Changes to a three-dimensional handshake: a designed minibinder on tubulin-specific chaperone A

Target, tubulin-specific chaperone A from Agaricales (possibly one domain of it): MLKRRCGSVTSESIISSLLIFLDSPSNYCTELFIKMSDIAAVRRQLKIKAGSVQRLAKETGVYAKETEQLIARKDKFIADGAEEWDIKNATKMVDESEKMVVDTKTRLDKAVADLKQLIASAKEETNLAQDEELIKAEKIVEETAAL
Starting binder, a 63-residue minibinder: GFREEALALLRDDDRDGVRAVLRRYGLSPFQQRRLMRQAADDDDEMANLFFDVIDEVEAEEDD

This is the structural model for those sequences.
């Protein structure tokens, strides 16, 4: 049986809590069970989603650097008067690399949005504002925004 | 191949094995990440581990 937060109250207060429960979309019993089981789940999701944001941010940098190197290689071919076929291949490699950067940035934006939503939910529903995993997640979002 | 070997080692939590595979195939970090992109879509936790190992190997080679 779920325990009410207001322990030493009378039966009248218990009835009042039940009436609030029946009238409100906020389910007292559901909220208590969710908090006990959801804290561990929320911490796990914060860790995983923060890791994904950090990974995708790193990937974006890796692909962007690769794209810069491919552009430099293409420009060198043009400057050296390389054959049209070599320039075409270098251009194709640049185009594919640029598509990878765009795709990775799109995934990163979604991952950041998902993480921000989880952070906001965790602060509101579970009161994890001082939790180590939430603080790390906020730092990762902040660092990703500075890129 | 590379992807199958890497995935098997990641499932066993064999970080030293993953490092060996990364070095044996002679792939750049870009190529390694590209080949493992599907794993990144299916299992973020495993992908995070794999990419951490790539970063460790890359840092060692820069020194």
């Amino acid at each position: 049986m779920l325990k009410r937060r207001c322990g030493s109250v009378t039966s009248e207060s218990i009835i009042s809590s039940l009436l609030i429960f029946l009238d409100s979309p906020s389910n007292y019993c559901t909220e208590l069970f969710i908090k006990m089981s959801d804290i561990a789940a929320v911490r796990r999701q914060l860790k995983i989603k923060a890791g994904s944001v950090q990974r995708l941010a790193k990937e974006t940098g890796v692909y962007a650097k690769e794209t810069e190197q491919l552009i430099a290689r293409k420009d060198k071919f043009i400057a050296d008067g390389a054959e049209e076929w070599d320039i075409k291949n270098a251009t194709k490699m640049v185009d594919e690399s640029e598509k990878m950067v765009v795709d990775t940035k799109t995934r990163l934006d979604k991952a950041v949005a998902d993480l921000k939503q989880l952070i906001a939910s965790a602060k509101e529903e579970t009161n994890l504002a001082q939790d180590e995993e939430l603080i790390k997640a906020e730092k990762i979002v902040e660092e990703t925004a500075a890129l | 191949g590379f992807r199958e070997e890497a995935l098997a080692l990641l499932r066993d939590d064999d970080r030293d094995g993953v490092r060996a595979v990364l070095r044996r195939y002679g792939l750049s970090p870009f190529q390694q990440r590209r080949l493992m992109r599907q794993a990144a879509d299916d299992d973020d936790e495993m992908a995070n581990l794999f990419f951490d190992v790539i970063d460790e190997v890359e840092a060692e080679e820069d020194d």

The site lies on the target's helices. It mixes positive residues (R44, R55, K58, R107), negative ones (E59, E66, E96, D103) and a less polar patch around V62, Y63, L70 and M100. The starting binder meets it with its third and fourth helices. On helix 3, F30 packs against the target's Y63 and E66, R37 pairs with D103 and hydrogen-bonds to T104, and D41 pairs with R107. On helix 4, D44 pairs with R55, E45 with R44 and D55 with K58, while N48 hydrogen-bonds to R55 and to the backbone of I48, and F51 packs against R55 and E59. Every structure here is a computed model, and every verdict on binding comes from scoring such models, not from an experiment. Each variant is compared with the parent, meaning the best design so far.

The first variant combines F30I + A40V + N48L. In the parent, F30 packs on the target's Y63 and E66, A40 just grazes R55, and N48 makes the hydrogen bonds described above while resting on G51. Compared with the parent, this variant is predicted to reduce affinity for the target. The model settles on no reliable pose, so there are no new contacts to read. One plausible contribution is N48L, since leucine cannot form asparagine's side-chain hydrogen bonds, but the three changes are not separated. The parent stays as it was.

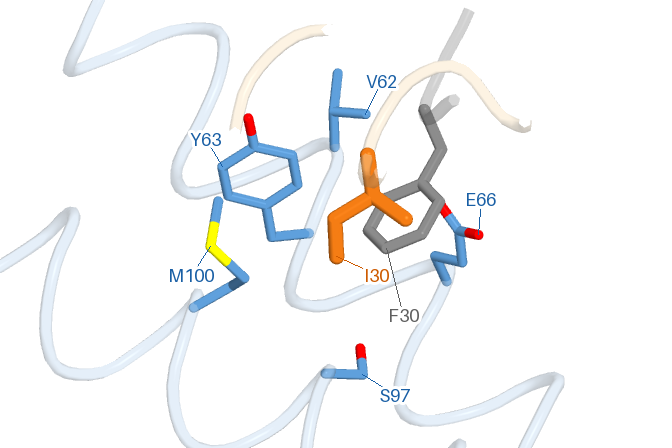
Close-up of F30I, with the old side chain in gray, the new one in orange and the target's V62, Y63, E66, S97 and M100 in blue. Here and below, any dashes link polar atoms that lie close in one sampled model; only those that persist from model to model count as bonds in the text.

The next variant is D55E, a single change on helix 4, where D55 forms a salt bridge with the target's K58. Per the model, binding moves upward relative to the parent. E55 keeps the salt bridge, and the neighboring F51 now packs on K58 instead of E59. Glutamate carries the same charge on a longer side chain, which may suit the lysine better, though the contacts alone do not settle it. D55E is carried forward.

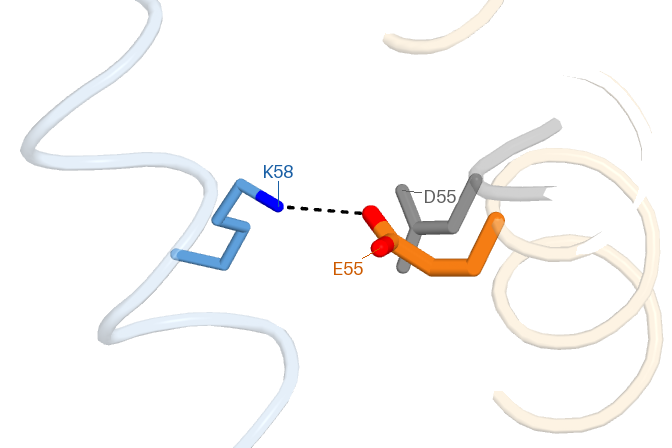
Close-up of D55E, with the target's K58.

A39L + D42E follows, on helix 3. Neither A39 nor D42 has a steady contact with the target. The predicted effect on binding is favorable, and both changes join the parent. L39 and E42 still touch nothing on the target, so any benefit must be indirect. What differs is nearby: the binder's R33 gains a salt bridge with the target's E66 and is no longer crowded by the like charge of K58, while F30 loses its packing on E66. Better-placed charge at R33 may be part of the answer.

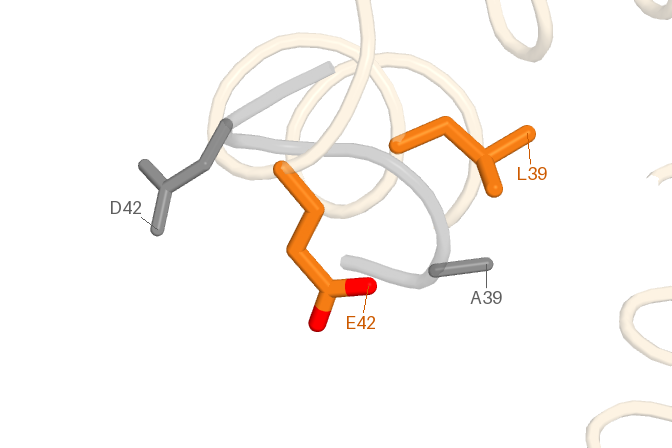
Close-up of A39L and D42E, with the old binder laid onto the new pose; no target residue is close enough to be drawn.

E45D + E55T tests two acidic positions on helix 4. E45 pairs with the target's R44 and packs on I48; E55 pairs with K58. Binding of the target is predicted to remain comparable, so the parent is unchanged. D45 keeps both of its predecessor's contacts, whereas T55 has none that hold. The shorter acid at 45 still carries the charge that R44 can pair with, which probably explains why its contacts survive. Losing the K58 salt bridge has no visible net cost here, although a small gain from E45D could be hiding one.

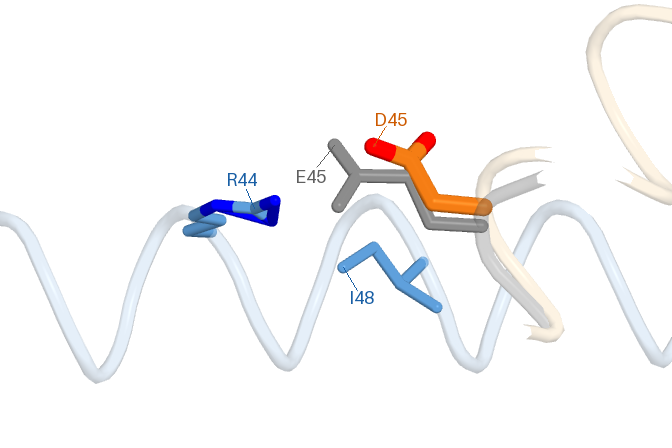
Close-up of E45D, with the target's R44 and I48.

Q32L + R33F changes two neighbors on helix 3. Q32 makes no steady contact, while R33 packs on the target's Y63 and pairs with E66. Compared with the parent, the pair is predicted to enhance affinity for the target, and both changes are kept. F33 now packs across K58, E59, V62 and Y63, and its backbone hydrogen-bonds to Y63. L32 still touches nothing steadily. Elsewhere, F30 regains E66, F51 reaches Q54, and the binder's E58 pairs with K58. A flat aromatic ring probably suits the surface around V62 and Y63, though Q32L was not tested apart from it.

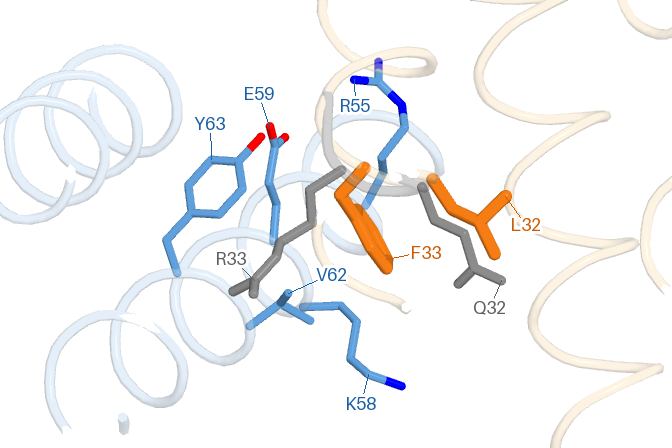
Close-up of R33F and Q32L, with the old binder laid onto the new pose and the target's R55, K58, E59, V62 and Y63.

F30R + R37L alters two contact residues on helix 3. F30 packs on the target's Y63 and E66. R37, in this parent, pairs with both E59 and D103, hydrogen-bonds to T104 and packs on R107 despite the like charge. Per the model, binding moves sharply downward. R30 forms a salt bridge with E66, but L37 keeps only the packing on R107, and F33 loses its backbone hydrogen bond to Y63. Leucine cannot pair with the two acids that R37 served, a likely part of the loss. The parent stands.

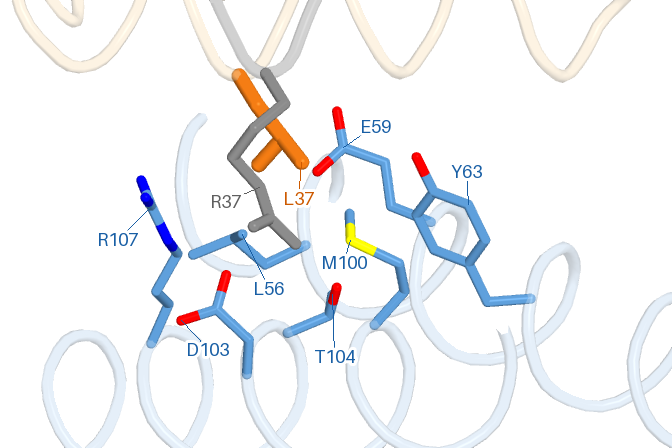
Close-up of R37L, with the target's L56, E59, Y63, M100, D103, T104 and R107.

F33Y + R37E + D44R comes next. F33 covers the target's K58, E59, V62 and Y63, R37 has the contacts just described, and D44 pairs with R55. The effect on binding is predicted to be strongly detrimental, and nothing is carried forward. The model gives no trustworthy pose, so the new contacts are unknown. Two of the changes reverse a charge: R37E sets an acid facing E59 and D103, and D44R sets an arginine facing R55. Repulsion is a reasonable suspect, and this result says little about F33Y by itself.

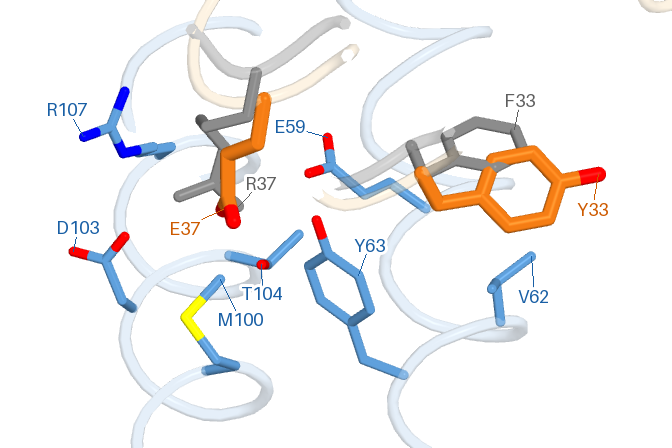
Close-up of F33Y and R37E, with the variant laid onto the earlier design's pose and the target's E59, V62, Y63, M100, D103, T104 and R107.

R34K + E45W pairs a mild change with a drastic one. R34 makes only a glancing contact with the target's Y63, and E45 packs on I48. Binding of the target is predicted to deteriorate markedly, so the parent remains. K34 still makes only light contact, now with Y63 and E96, while W45 has no steady contact at all. F33 also loses both its packing on Y63 and its backbone hydrogen bond there. The bulky, uncharged tryptophan probably fits poorly where a smaller acid sat, but the two changes were made together.

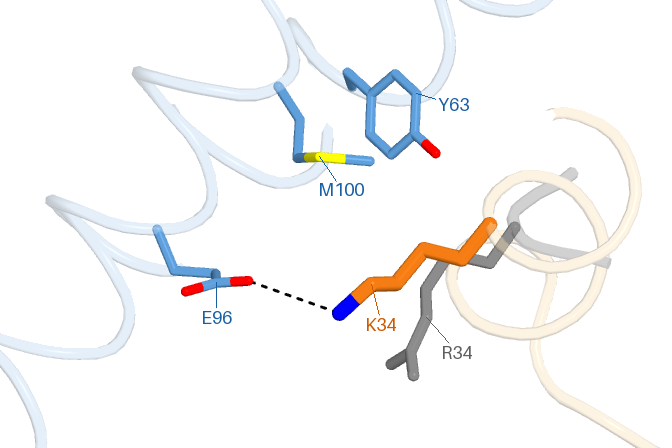
Close-up of R34K, with the target's Y63, E96 and M100.

A40V + A47V enlarges two alanines near the target's R55: A40 grazes it and A47 packs on it. Compared with the parent, the variant is predicted to reduce affinity for the target, and it is set aside. V47 still packs on R55, but V40 has no steady contact. F33's backbone hydrogen bond to Y63 and E58's salt bridge with K58 also disappear. Valine offers the arginine no charge to pair with, so the extra size may bring little in return.

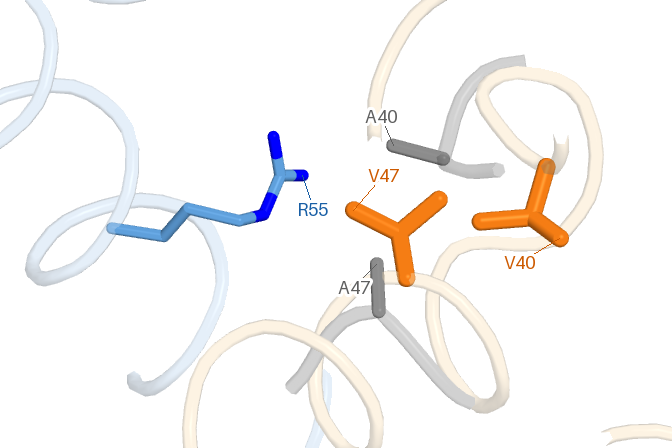
Close-up of A47V and A40V, with the target's R55.

F30L + R37K + A47S makes three fairly conservative changes. F30 packs on the target's Y63 and E66, R37 pairs with E59 and D103 while also engaging T104 and R107, and A47 packs on R55. Per the model, binding moves far downward, and the parent is kept. L30 holds Y63 but not E66, K37 keeps only the D103 salt bridge, and S47 still packs on R55. F33's backbone hydrogen bond to Y63 is lost again. Lysine preserves the charge at 37 but not arginine's wider set of contacts, which may matter here.

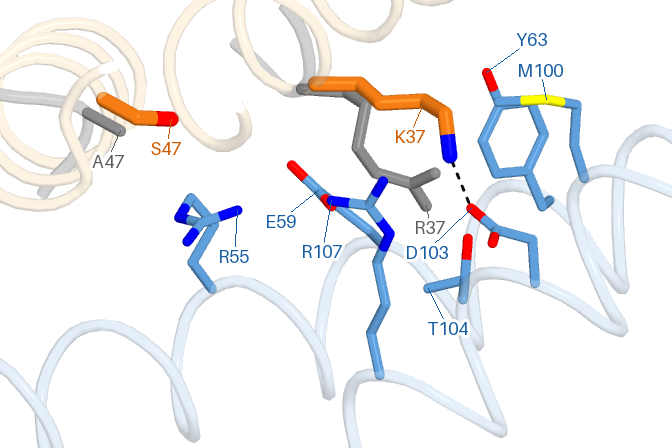
Close-up of R37K and A47S, with the target's R55, E59, Y63, M100, D103, T104 and R107.

F33Y + A40E returns to helix 3. F33 packs on the target's K58, E59, V62 and Y63, with a backbone hydrogen bond to Y63, while A40 barely reaches R55. The predicted effect on binding is favorable, and both changes enter the parent. Y33 keeps the backbone hydrogen bond, packs on Y63, M100 and D103, and adds a hydrogen bond to D103. E40 pairs with R55 and R107, though it sits near the like-charged E59. F30 shifts from Y63 and E66 toward L70 and E96, P29 now packs on E66, and M36 leaves R55. An acid between two arginines is a natural match, but the gain belongs to the pair.

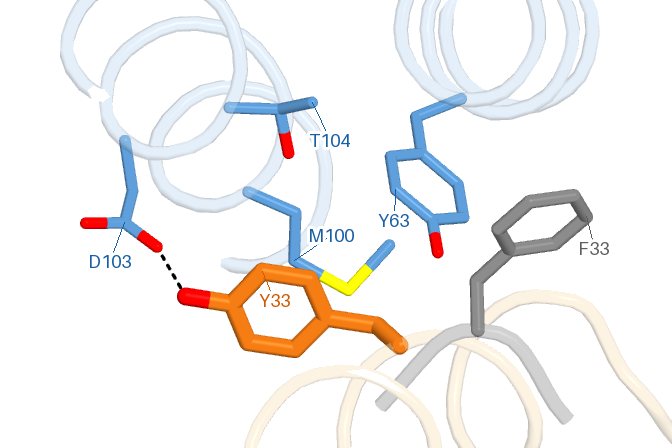
Close-up of F33Y, with the old binder laid onto the new pose and the target's Y63, M100, D103 and T104.

P29M + L32S + E45Q touches three contact positions. P29 packs on the target's E66, L32 on Y63, and E45 pairs with R44 while packing on I48. Binding of the target is predicted to deteriorate, and the parent does not change. M29 only brushes V62 and K65, S32 has no steady contact, and Q45 barely meets I48. F30 returns to E66, giving up L70, E96 and S97, while Y33 gains K58 and V62. Glutamine lacks the charge needed to pair with R44, one likely cost among three changes.

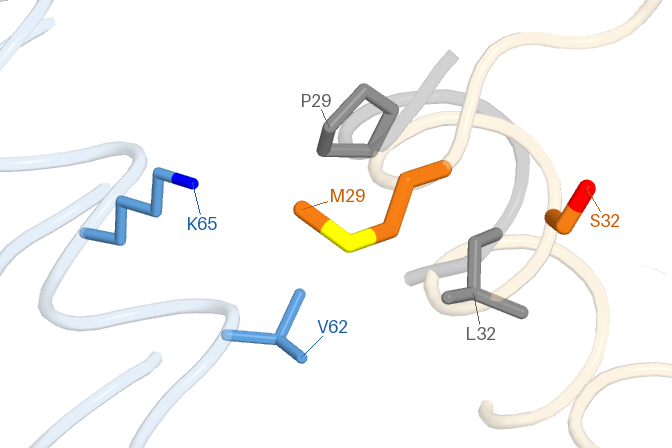
Close-up of P29M and L32S, with the old binder laid onto the new pose and the target's V62 and K65.

E40G is a single change, removing the side chain that pairs with the target's R55 and R107. Compared with the parent, it is predicted to reduce affinity for the target, so E40 stays. G40 only grazes R55, and the whole pose shifts: F30 goes back to E66 and leaves L70 and E96, P29 lets go of E66, and Y33 packs on K58 and E59. With nothing else altered, the predicted loss can be assigned to this position, most simply to the missing negative charge.

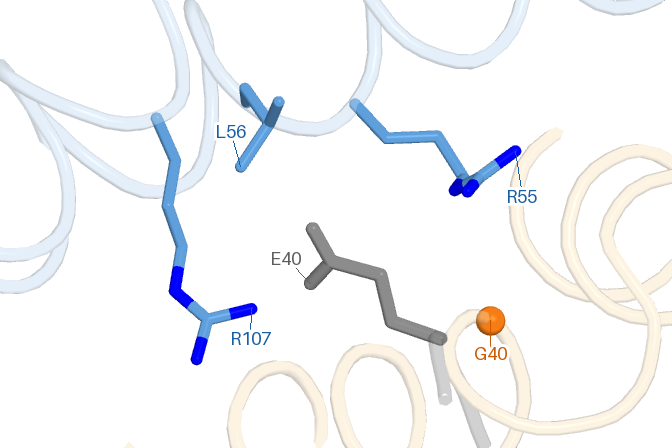
Close-up of E40G, with the target's R55, L56 and R107.

E40A + F51H revisits that position together with one on helix 4, where F51 packs on the target's R55, K58 and E59. Per the model, binding moves downward, and the parent holds. A40 barely touches R55, and H51 packs on R55 alone. The pose shifts again, with F30 on Y63 and E66 rather than L70 and E96, P29 off E66, and Y33 gaining K58. Alanine, like glycine, cannot pair with the arginines, a likely contribution; how much F51H adds is unresolved.

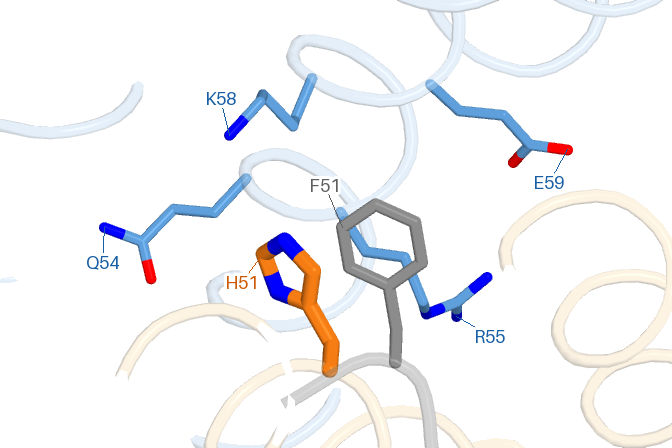
Close-up of F51H, with the target's Q54, R55, K58 and E59.

A47I + E55I places isoleucine at two helix 4 positions. A47 packs on the target's R55; E55 both packs on and pairs with K58. The effect on binding is predicted to be detrimental, and neither change is kept. I47 still packs on R55, but I55 has no steady contact. The pose shifts: Y33 gains hydrogen bonds to R55 and E59, while P29 loses E66 and F30 loses L70 and E96. Isoleucine cannot pair with K58, yet E45D + E55T also lost that salt bridge without a net penalty, so the contacts leave the cause open.

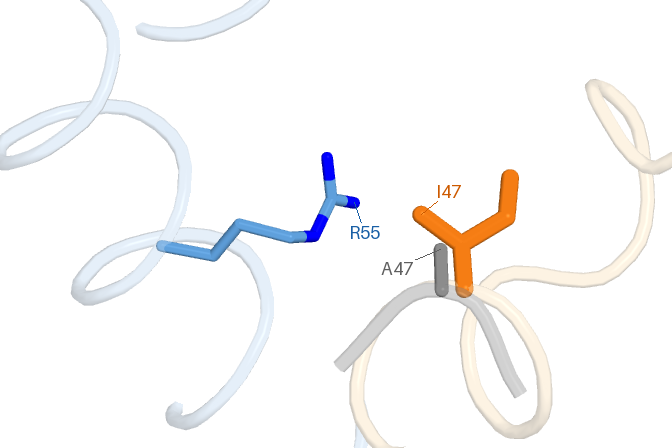
Close-up of A47I, with the target's R55.

L9Y + R19K + D62A changes residues on helices 1, 2 and 4, none of which contacts the target. Binding of the target is predicted to improve, and all three changes are carried forward. Y9, K19 and A62 touch nothing on the target either. At the interface, P29 moves from E66 to V62 and E40 adds packing on R55 and R107, while L32 loses Y63 and Y33 loses its backbone hydrogen bond there. These mixed shifts do not explain the gain, nor can it be assigned to any one change.

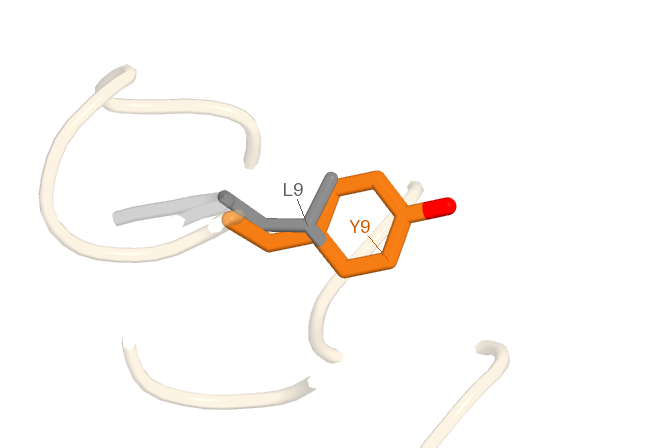
Close-up of L9Y; no target residue is close enough to be drawn.

This last variant is the best design of the run, and its predicted binding is far better than the starting binder's. Relative to the start it carries L9Y, R19K, Q32L, R33Y, A39L, A40E, D42E, D55E and D62A.

Final binder: GFREEALAYLRDDDRDGVKAVLRRYGLSPFQLYRLMRQLEDEDDEMANLFFDVIEEVEAEEAD

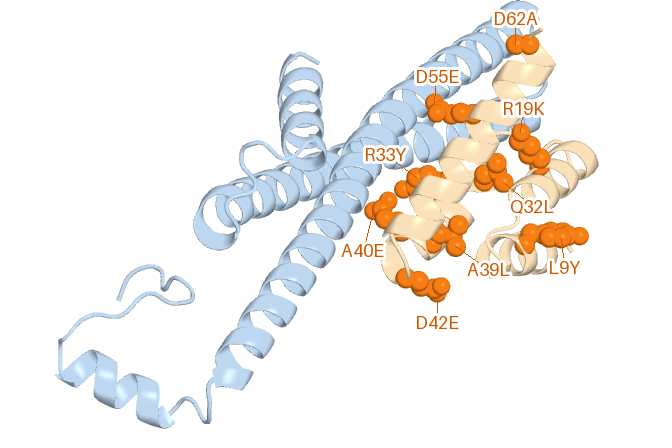
The whole final complex, with the target in pale blue, the binder in pale orange and the side chains that differ from the start as orange spheres.

What this target wants, as far as the predictions go, is a binder whose charges answer its own, set around an aromatic patch. At 40, they favor an acid reaching R55 and R107: glycine alone there is predicted to weaken binding, and the variants with valine or alanine also fared worse. At 37, they favor arginine, which pairs with E59 in the final model; leucine, glutamate and lysine all appeared in variants predicted to be much weaker, though always with other changes. At 33, an aromatic residue looks best, with tyrosine adding a hydrogen bond to D103. Phenylalanine at 30, resting on S97 and M100 in the final model, is also favored, since isoleucine, arginine and leucine each came with a predicted loss, again in combinations.

On helix 4, an acid at 45 suits R44, with aspartate apparently tolerated and glutamine or tryptophan best avoided. D44 facing R55, N48 with its hydrogen bonds, and F51 packing on R55, K58 and E59 are worth keeping, though each was altered only once and alongside other changes. D41, paired with R107, was never tested. At 47, alanine is the cautious choice, as valine, serine and isoleucine all appeared in weaker predicted variants. At 55, glutamate is predicted to beat aspartate, but the K58 salt bridge may not be essential. Above all, the predictions advise against placing like charges opposite each other, or uncharged side chains where the target offers an arginine to pair with. Changes away from the interface can matter too, even when the contacts do not show why.